Reshaping a minibinder against a MarR family regulator

The starting design is a 92-residue helical minibinder that lays its third helix across its target, a MarR family transcriptional regulator from Cyanobacteriota. Nothing here is measured: every structure and every change in binding is a computed prediction.

Target sequence: MSTDQLFVNAPNPEDFAGFLIWQLSNKWEKYVNQQLKEFNTSQGECFHLISILQLSARLREVTQVDIARVTGGSMMNTSKILKSLEKKQWVTRKTASDPRAKKVEITEAGIAIAKDTAMVLGKANEAFFGENHTKELIAVLQEINQNHS

Starting binder: SFSDSLADLRSQLDDLFEQLEKSGGDLEKLEKVREKFEELRKAFEEFVADFESSGEASDEDLREDVRNLRVAMEYLEIQLDVNIDRARRRAQ

Predicted starting complex, target first:
Amino acid sequence: MSTDQLFVNAPNPEDFAGFLIWQLSNKWEKYVNQQLKEFNTSQGECFHLISILQLSARLREVTQVDIARVTGGSMMNTSKILKSLEKKQWVTRKTASDPRAKKVEITEAGIAIAKDTAMVLGKANEAFFGENHTKELIAVLQEINQNHS
Amino acid sequence: SFSDSLADLRSQLDDLFEQLEKSGGDLEKLEKVREKFEELRKAFEEFVADFESSGEASDEDLREDVRNLRVAMEYLEIQLDVNIDRARRRAQ
């Protein structure tokens, strides 16, 4: 019998953009984290380090709120990642100009790992997306991201 | 003054970020930005040597500004390395 699946005519969830984003995020995370094992780090930590570097090029003081805003993550998740980076001595947290806030600074060790992992992430990005890593795809993703900033 | 010299180095770095963006990933343009970056790095190291030997090295605001510029330069270097590596791979 040709009906091994119970709902042959059911809509394919992969036609729904939100499902595709979720599915691709899982596959990408697994792929890239495998490439990062030798650095004892994860995609999430690496993207936070790069975000801190980028923000440090524009801001004299970088706070957790600034980082969460750029990454799109929650304050709770951002705090968890920053604590991990601090334990690894890749960042430090110091009193900011506002004494009720802490500024985040990348260390020399954090810069070194950011340099190495940025190269790994660049290569992983090309390999994972292949021919689909086009200016057109990036522009669409950037536009959607801007609409929800 | 050291403050004026630091502002000039910052301005040169900002120009390089703009040139990187305008490169559009072109290898020849990226390598020209790399060359200018290496000249800027050399100028920055000379500035730091003079700054560290001066009485103004104890000024915490200037020290923080110097650190922030160094971090910004590291970010540009990462961007150049990644973009040049990508451009070279695509040229093969």

In the middle of that helix, binder Tyr75 rests on target Leu53 and Gln54, while binder Ile78 nestles among target Ile50, Ala114 and Lys115. The ends are more polar, one facing target Arg60, Lys103 and Glu105, the other target Glu126. Each variant makes substitutions in the parent sequence, meaning the best binder so far.

1. Problem: With phenylalanine 17 to tryptophan and aspartate 65 to glutamate, would the binder hold on more firmly? Phe17 has no stable contact with the target, and Asp65 forms a salt bridge with target Arg60. Solution: No, the predicted hold is about as firm as before. Glu65 keeps the bridge and Trp17 finds no partner, though binder Asp61 loses its backbone hydrogen bond to target Arg60.

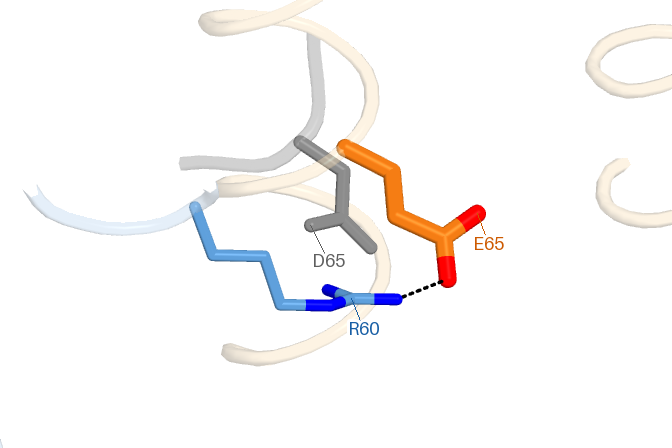
Aspartate 65 to glutamate beside target Arg60, with the old side chain gray, the new one orange and target residues blue. Only one of the repeated predictions is pictured each time, with dashes for its possible hydrogen bonds; a bond that most other predictions lack is treated as absent in the text.

2. Problem: What is the effect of alanine 72 to glycine and tyrosine 75 to phenylalanine? Ala72 sits against target Ala57, and Tyr75 against target Leu53 and Gln54. Solution: Neutral, with predicted binding essentially unaltered. Gly72 only grazes its neighbour, while Phe75 keeps both partners, suggesting that the ring matters more than its hydroxyl.

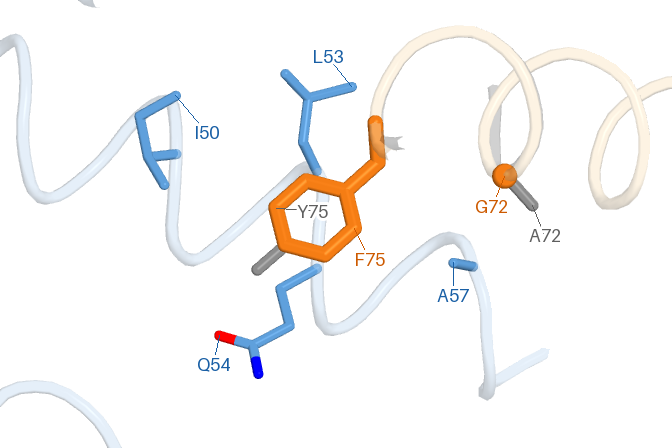
Tyrosine 75 to phenylalanine and alanine 72 to glycine, with target Ile50, Leu53, Gln54 and Ala57.

3. Problem: Are arginine 67 to tyrosine and glutamate 74 to aspartate a help, a hindrance or neither? Arg67 pairs with target Glu105 and hydrogen-bonds to the backbone of target Ile106. Glu74 touches target Ile111 and bridges to target Lys115. Solution: Neither, by prediction. Tyr67 gives up the salt bridge but retains the packing and hydrogen bond, and Asp74 keeps the old contacts. Binder Arg41 now lies near the similarly charged target Lys115.

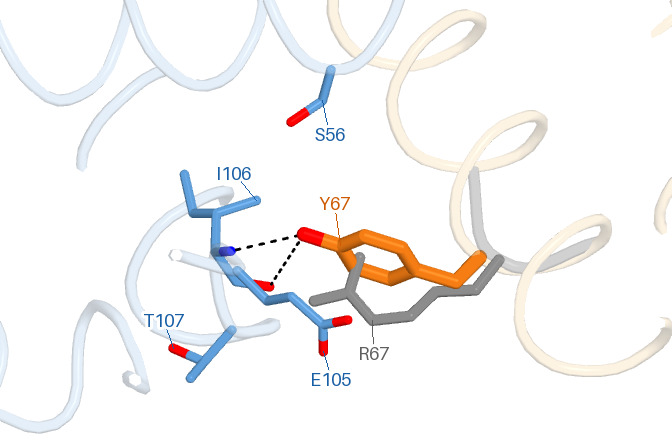
Arginine 67 to tyrosine, with target Ser56, Glu105, Ile106 and Thr107.

4. Problem: Do glutamate 64 to proline and aspartate 85 to isoleucine help or harm? Glu64 bridges to target Lys103 but lies near negative target Glu105, and Asp85 touches target Met119. Solution: They harm predicted binding. The binder docks differently, with Pro64 out of contact and Ile85 on target Leu53, Ser56 and Ala57. Proline may disturb the helix, or the greasy isoleucine may favor another placement.

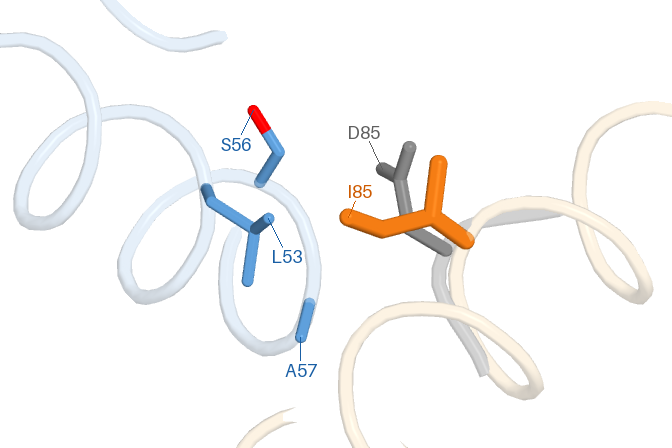
Aspartate 85 to isoleucine near target Leu53, Ser56 and Ala57, with the old binder overlaid on the new pose.

5. Problem: Would tyrosine 75 to lysine and arginine 90 to isoleucine tighten the grip? Tyr75 covers target Leu53 and Gln54, while Arg90 bridges to target Glu126 and bonds to the backbone of target His133. Solution: No, the modelled grip loosens. Lys75 just brushes target Gln54, Ile90 hardly reaches target Glu131, and binder Ile78 and Asp61 lose contacts with target Ile50 and Arg60, respectively. A flexible, charged chain is probably a poor replacement for the ring.

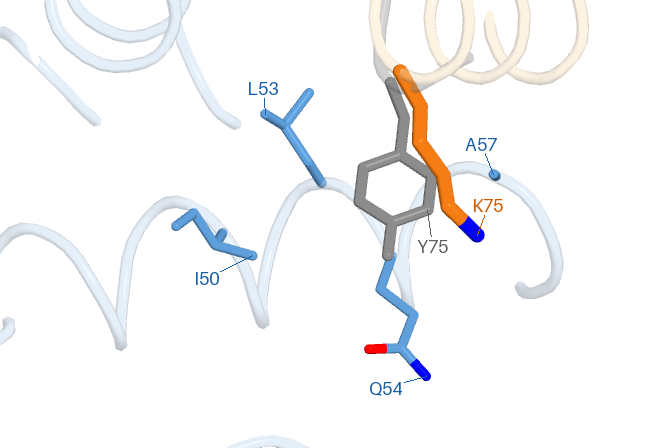
Tyrosine 75 to lysine, with target Ile50, Leu53, Gln54 and Ala57.

6. Problem: How do asparagine 68 to isoleucine and glutamate 77 to valine affect binding? Asn68 hydrogen-bonds to the backbone of target Arg60, and Glu77 pairs with target Lys115. Solution: The computed effect is neutral. Ile68 leans on target Ala57 and Arg60, and binder Arg67 gains a bond to the latter's backbone. These gains may offset the salt bridges lost at binder positions 64, 67 and 77.

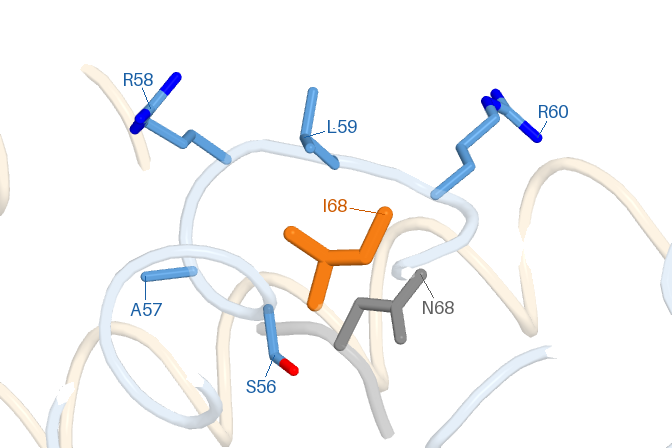
Asparagine 68 to isoleucine, beside the target stretch from Ser56 to Arg60.

7. Problem: What is the verdict on isoleucine 78 to arginine and valine 82 to methionine? Ile78 fits against target Ile50, Ala114 and Lys115, and Val82 against target Ala118. Solution: A severe hindrance to predicted binding. No reliable docking emerges, so new contacts cannot be read. This snug, largely nonpolar patch plausibly rejects charge or extra length, though either substitution could be responsible.

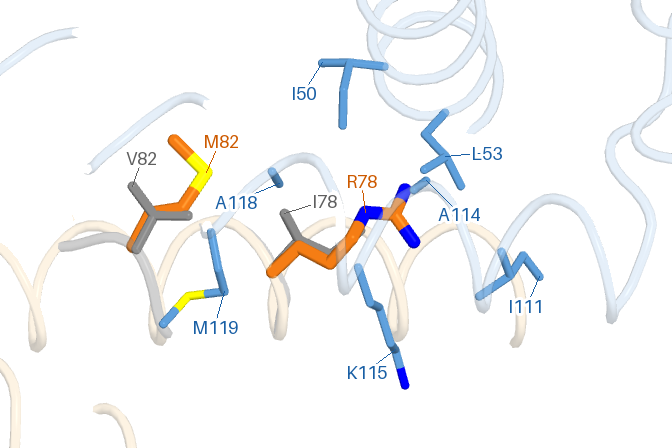
Isoleucine 78 to arginine and valine 82 to methionine, overlaid on the earlier pose near target Ile50, Ala114, Lys115 and Ala118.

8. Problem: Is binding helped or harmed by tyrosine 75 to isoleucine and aspartate 85 to leucine? Tyr75 lies on target Leu53 and Gln54, and Asp85 on target Met119. Solution: Harmed, and badly, in the prediction. The binder repositions, putting Ile75 on target Met119 and Leu85 on target Ser56. As in variant 4, a hydrophobic residue at 85 accompanies a changed pose, and losing the ring may compound the problem.

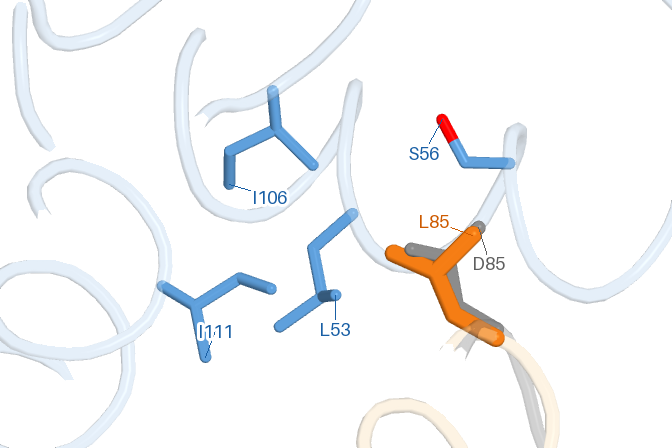
Aspartate 85 to leucine near target Leu53, Ser56, Ile106 and Ile111, with the old binder overlaid on the new pose.

9. Problem: Would the binder hold more firmly with glutamate 64 to glycine and tyrosine 75 to lysine? Glu64 pairs with target Lys103, and Tyr75 meets target Leu53 and Gln54. Solution: No, it is expected to hold less firmly. Lys75 keeps both neighbours, but Gly64 loses contact, binder Arg67 loses its polar bonds, and binder Ile78 leaves target Ile50. Both Lys75 variants share that last loss, hinting that lysine unsettles the central packing.

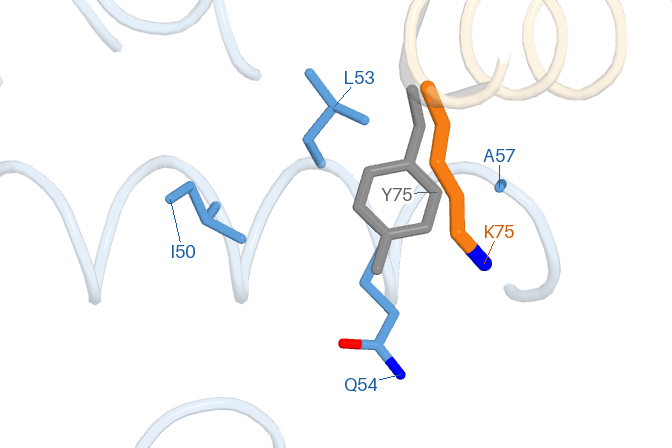
Tyrosine 75 to lysine among target Ile50, Leu53, Gln54 and Ala57.

10. Problem: What effect do aspartate 65 to tryptophan and aspartate 85 to asparagine have? Asp65 bridges to target Arg60, and Asp85 touches target Met119. Solution: Predicted binding is about the same. Asn85 keeps its contact, Trp65 makes no lasting one, and binder Asp61 and Arg67 shed hydrogen bonds. The bridge from position 65 appears dispensable.

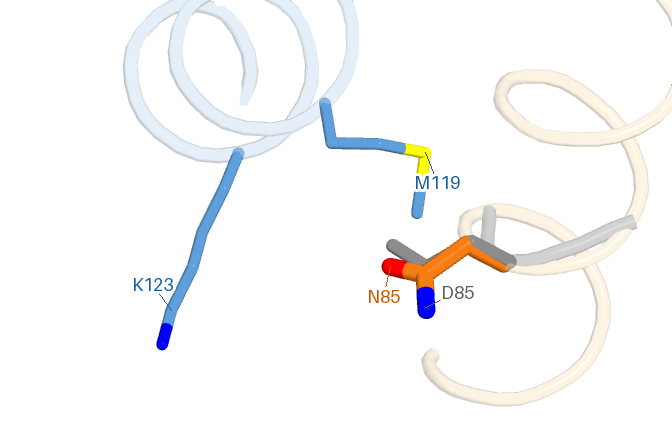
Aspartate 85 to asparagine, with target Met119 and Lys123.

11. Problem: Are glutamate 64 to glutamine and glutamate 74 to alanine a help, a hindrance or neither? Glu64 pairs with target Lys103 close to target Glu105, while Glu74 touches target Ile111 and pairs with target Lys115. Solution: A predicted help, and this becomes the parent sequence. Gln64 hydrogen-bonds to target Lys103 and rests on target Arg60, and Ala74 keeps its packing without the bridge. The neutral amide probably relieves repulsion from target Glu105, although alanine, which favors helices, may also contribute.

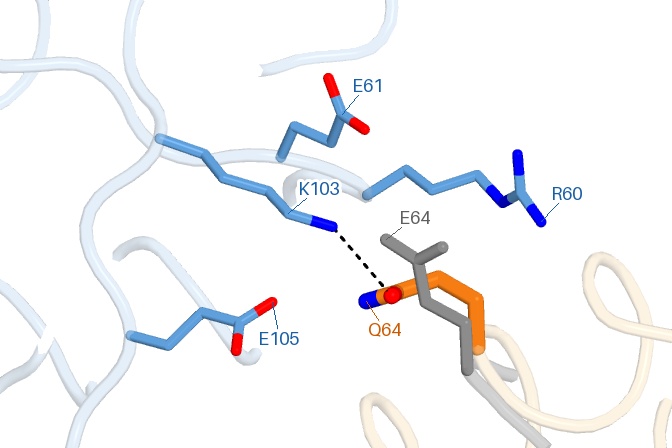
Glutamate 64 to glutamine, with target Arg60, Glu61, Lys103 and Glu105.

12. Problem: Do aspartate 65 to asparagine and asparagine 68 to glutamine help or harm? Both old residues engage target Arg60, Asp65 through a salt bridge and Asn68 through packing and a bond to its backbone. Solution: Neither, the model suggests. Asn65 hydrogen-bonds to target Arg60 and Gln68 to the backbone of target Leu59, while binder Asp61 loses its backbone bond. It looks like a roughly even trade of polar contacts.

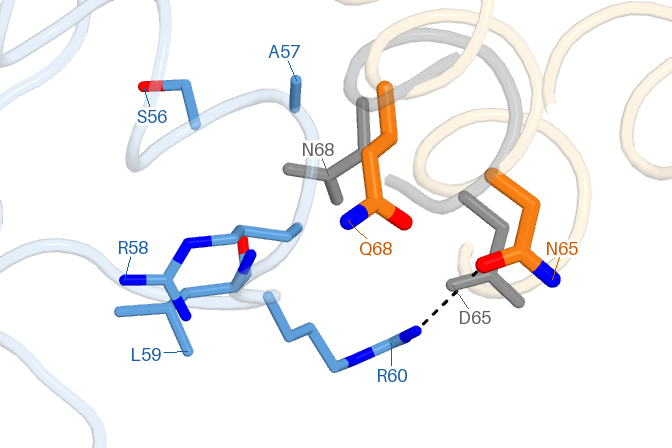
Asparagine 68 to glutamine and aspartate 65 to asparagine, beside target Ser56 through Arg60.

13. Problem: Would phenylalanine 17 to glutamine and aspartate 65 to glutamate give a firmer hold? In this parent sequence, Phe17 skims target Ala57 and Asp65 pairs with target Arg60. Solution: No, the computed hold is much the same. Gln17 has no lasting partner, Glu65 scarcely meets the arginine, and binder Asp61 again loses its backbone bond. Both substituted positions seem peripheral.

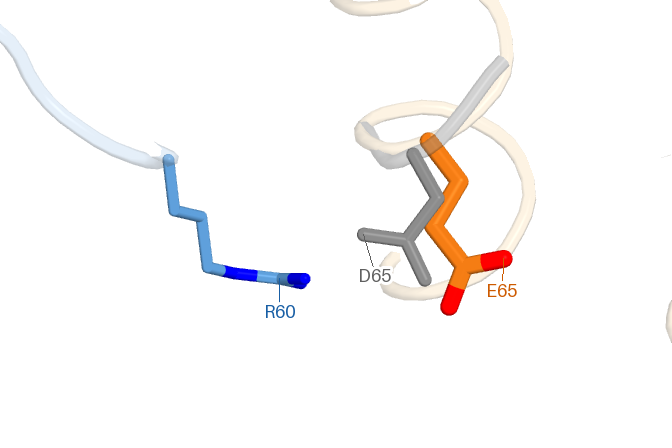
Aspartate 65 to glutamate, next to target Arg60.

14. Problem: What do serine 53 to alanine and arginine 67 to tyrosine do to binding? Binder Ser53, on the second helix, has no regular target contact, and Arg67 bridges to target Glu105. Solution: Predicted binding improves, and both join the parent sequence. Tyr67 lies against target Glu105 and bonds to the backbone of target Ile106. Binder Gln64 and Asn68 gain bonds to the backbones of target Arg60 and Ser56, and binder Arg70 pairs with target Glu108. Tyrosine may seat this end better, but variant 3 also carries it without gain, so the accompanying substitutions probably matter.

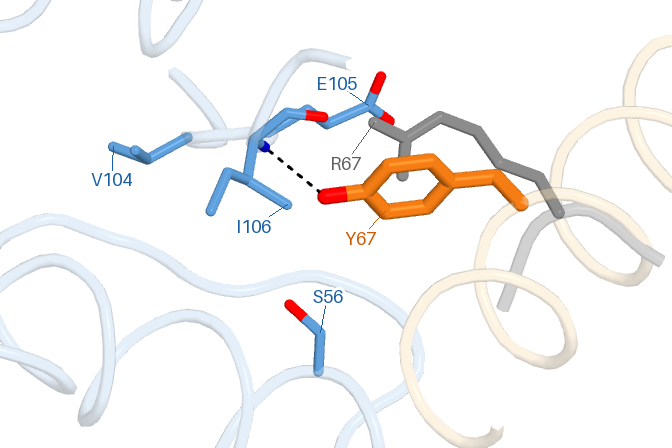
Arginine 67 to tyrosine, with target Ser56, Val104, Glu105 and Ile106.

15. Problem: What is the verdict on arginine 41 to tryptophan and arginine 86 to alanine? Arg41, on the second helix, has no stable target partner, and Arg86 leans on target Glu126. Solution: A help to modelled binding, so both are carried forward. Trp41 stays out of contact and Ala86 only grazes target Glu126. Binder Arg10 regains a bond to the backbone of target Ala57, while binder Arg90 loses its salt bridge. These contacts do not explain the gain.

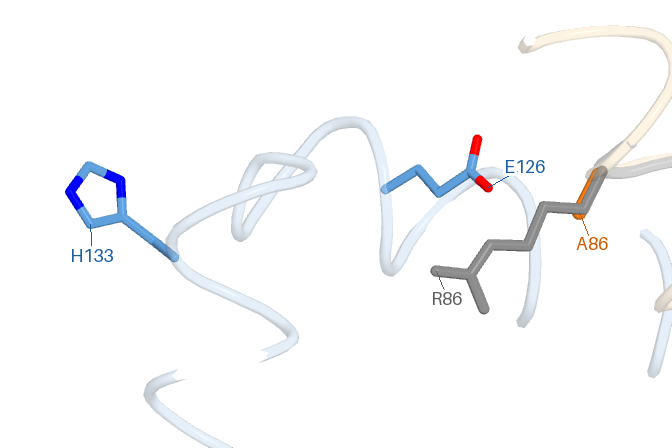
Arginine 86 to alanine, with target Glu126 and His133.

16. Problem: Do glutamine 64 to arginine and arginine 89 to tyrosine help or harm? Gln64 hydrogen-bonds to target Lys103 and the backbone of target Arg60, while Arg89 touches target Lys123 and bridges to target Glu126. Solution: They are predicted to harm. Arg64 loses those hydrogen bonds and puts its charge beside target Arg60, a likely source of repulsion. Tyr89 merely rests on target Glu126, and new salt bridges from binder Asp85 and Arg90 apparently fail to compensate.

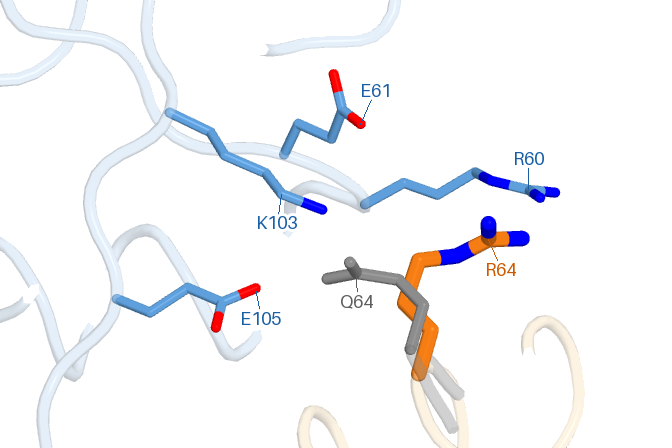
Glutamine 64 to arginine, with target Arg60, Glu61, Lys103 and Glu105.

17. Problem: With lysine 32 to arginine and alanine 72 to glycine, would the binder cling more tightly? Lys32 makes no consistent target contact, and Ala72 meets target Ala57. Solution: No, it is predicted to cling about as tightly. Arg32 also stays clear, and Gly72 keeps only a faint touch. As in variant 2, the alanine's methyl group seems to add little.

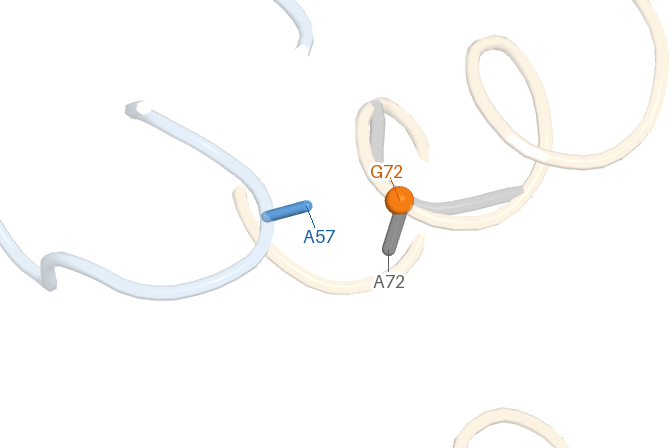
Alanine 72 to glycine, opposite target Ala57.

18. Problem: What is the effect of glutamine 64 to tyrosine and aspartate 85 to histidine? Gln64 hydrogen-bonds to target Arg60 and Lys103, and Asp85 touches target Met119. Solution: Unfavorable, as predicted binding suffers. Tyr64 spreads over target Arg60, Glu61, Lys103 and Glu105, and His85 reaches target Met119 and Lys123. However, the hydrogen bond to target Lys103 goes, as do the bond from binder Asn68 to target Ser56 and the packing of binder Arg89 on target Lys123. The added bulk may displace better contacts.

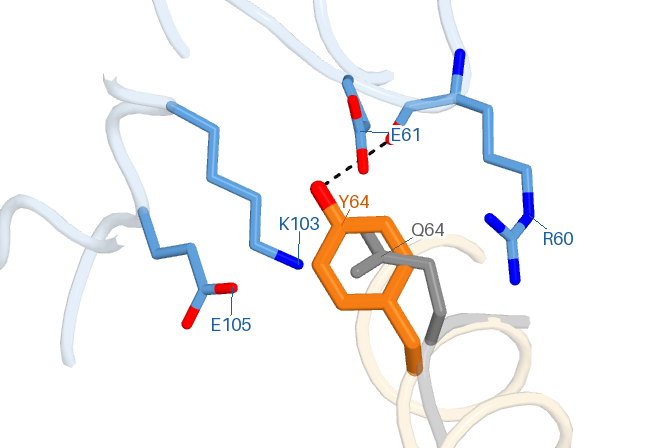
Glutamine 64 to tyrosine, with target Arg60, Glu61, Lys103 and Glu105.

The best design overall is variant 15, which is predicted to bind far better than the start and has a confidently modelled interface. It carries Trp41, Ala53, Gln64, Tyr67, Ala74 and Ala86.

Final binder: SFSDSLADLRSQLDDLFEQLEKSGGDLEKLEKVREKFEELWKAFEEFVADFEASGEASDEDLRQDVYNLRVAMAYLEIQLDVNIDAARRRAQ

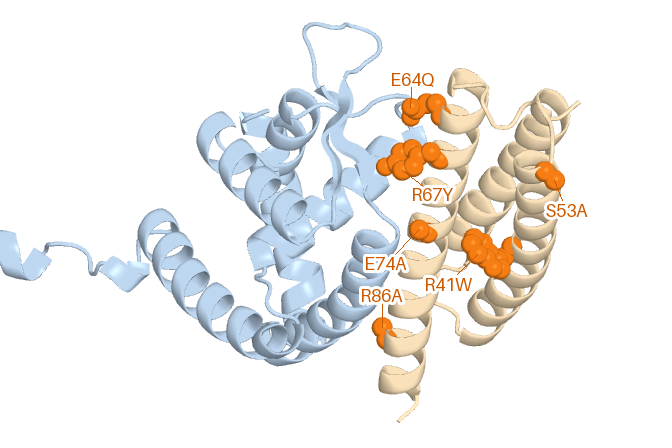
The final complex, with the target pale blue, the binder pale orange and side chains that differ from the start as orange spheres.

What does this target want from a binder? The predictions favor a helix with a closely fitting, mostly nonpolar centre: an aromatic ring at binder position 75 over target Leu53 and Gln54, and compact hydrophobic residues at 78 and 82 against target Ile50, Ala114 and Ala118. Toward the target's Arg60 loop and neighbouring strand, they favor a neutral, modestly sized hydrogen-bonding residue at binder position 64, with tyrosine at 67 in the company of alanine at 74. At the other end, the best binder keeps a small polar residue at 85 and an arginine at 89 that pairs with target Glu126. Binder positions 17, 65, 68 and 72 tolerate the replacements tried.

Because the substitutions come in pairs, individual credit and blame remain inferences. With that caution, the predictions argue against lysine or isoleucine at binder position 75, long or charged residues at 78 and 82, greasy residues at 85, and proline, glycine, arginine or tyrosine at 64.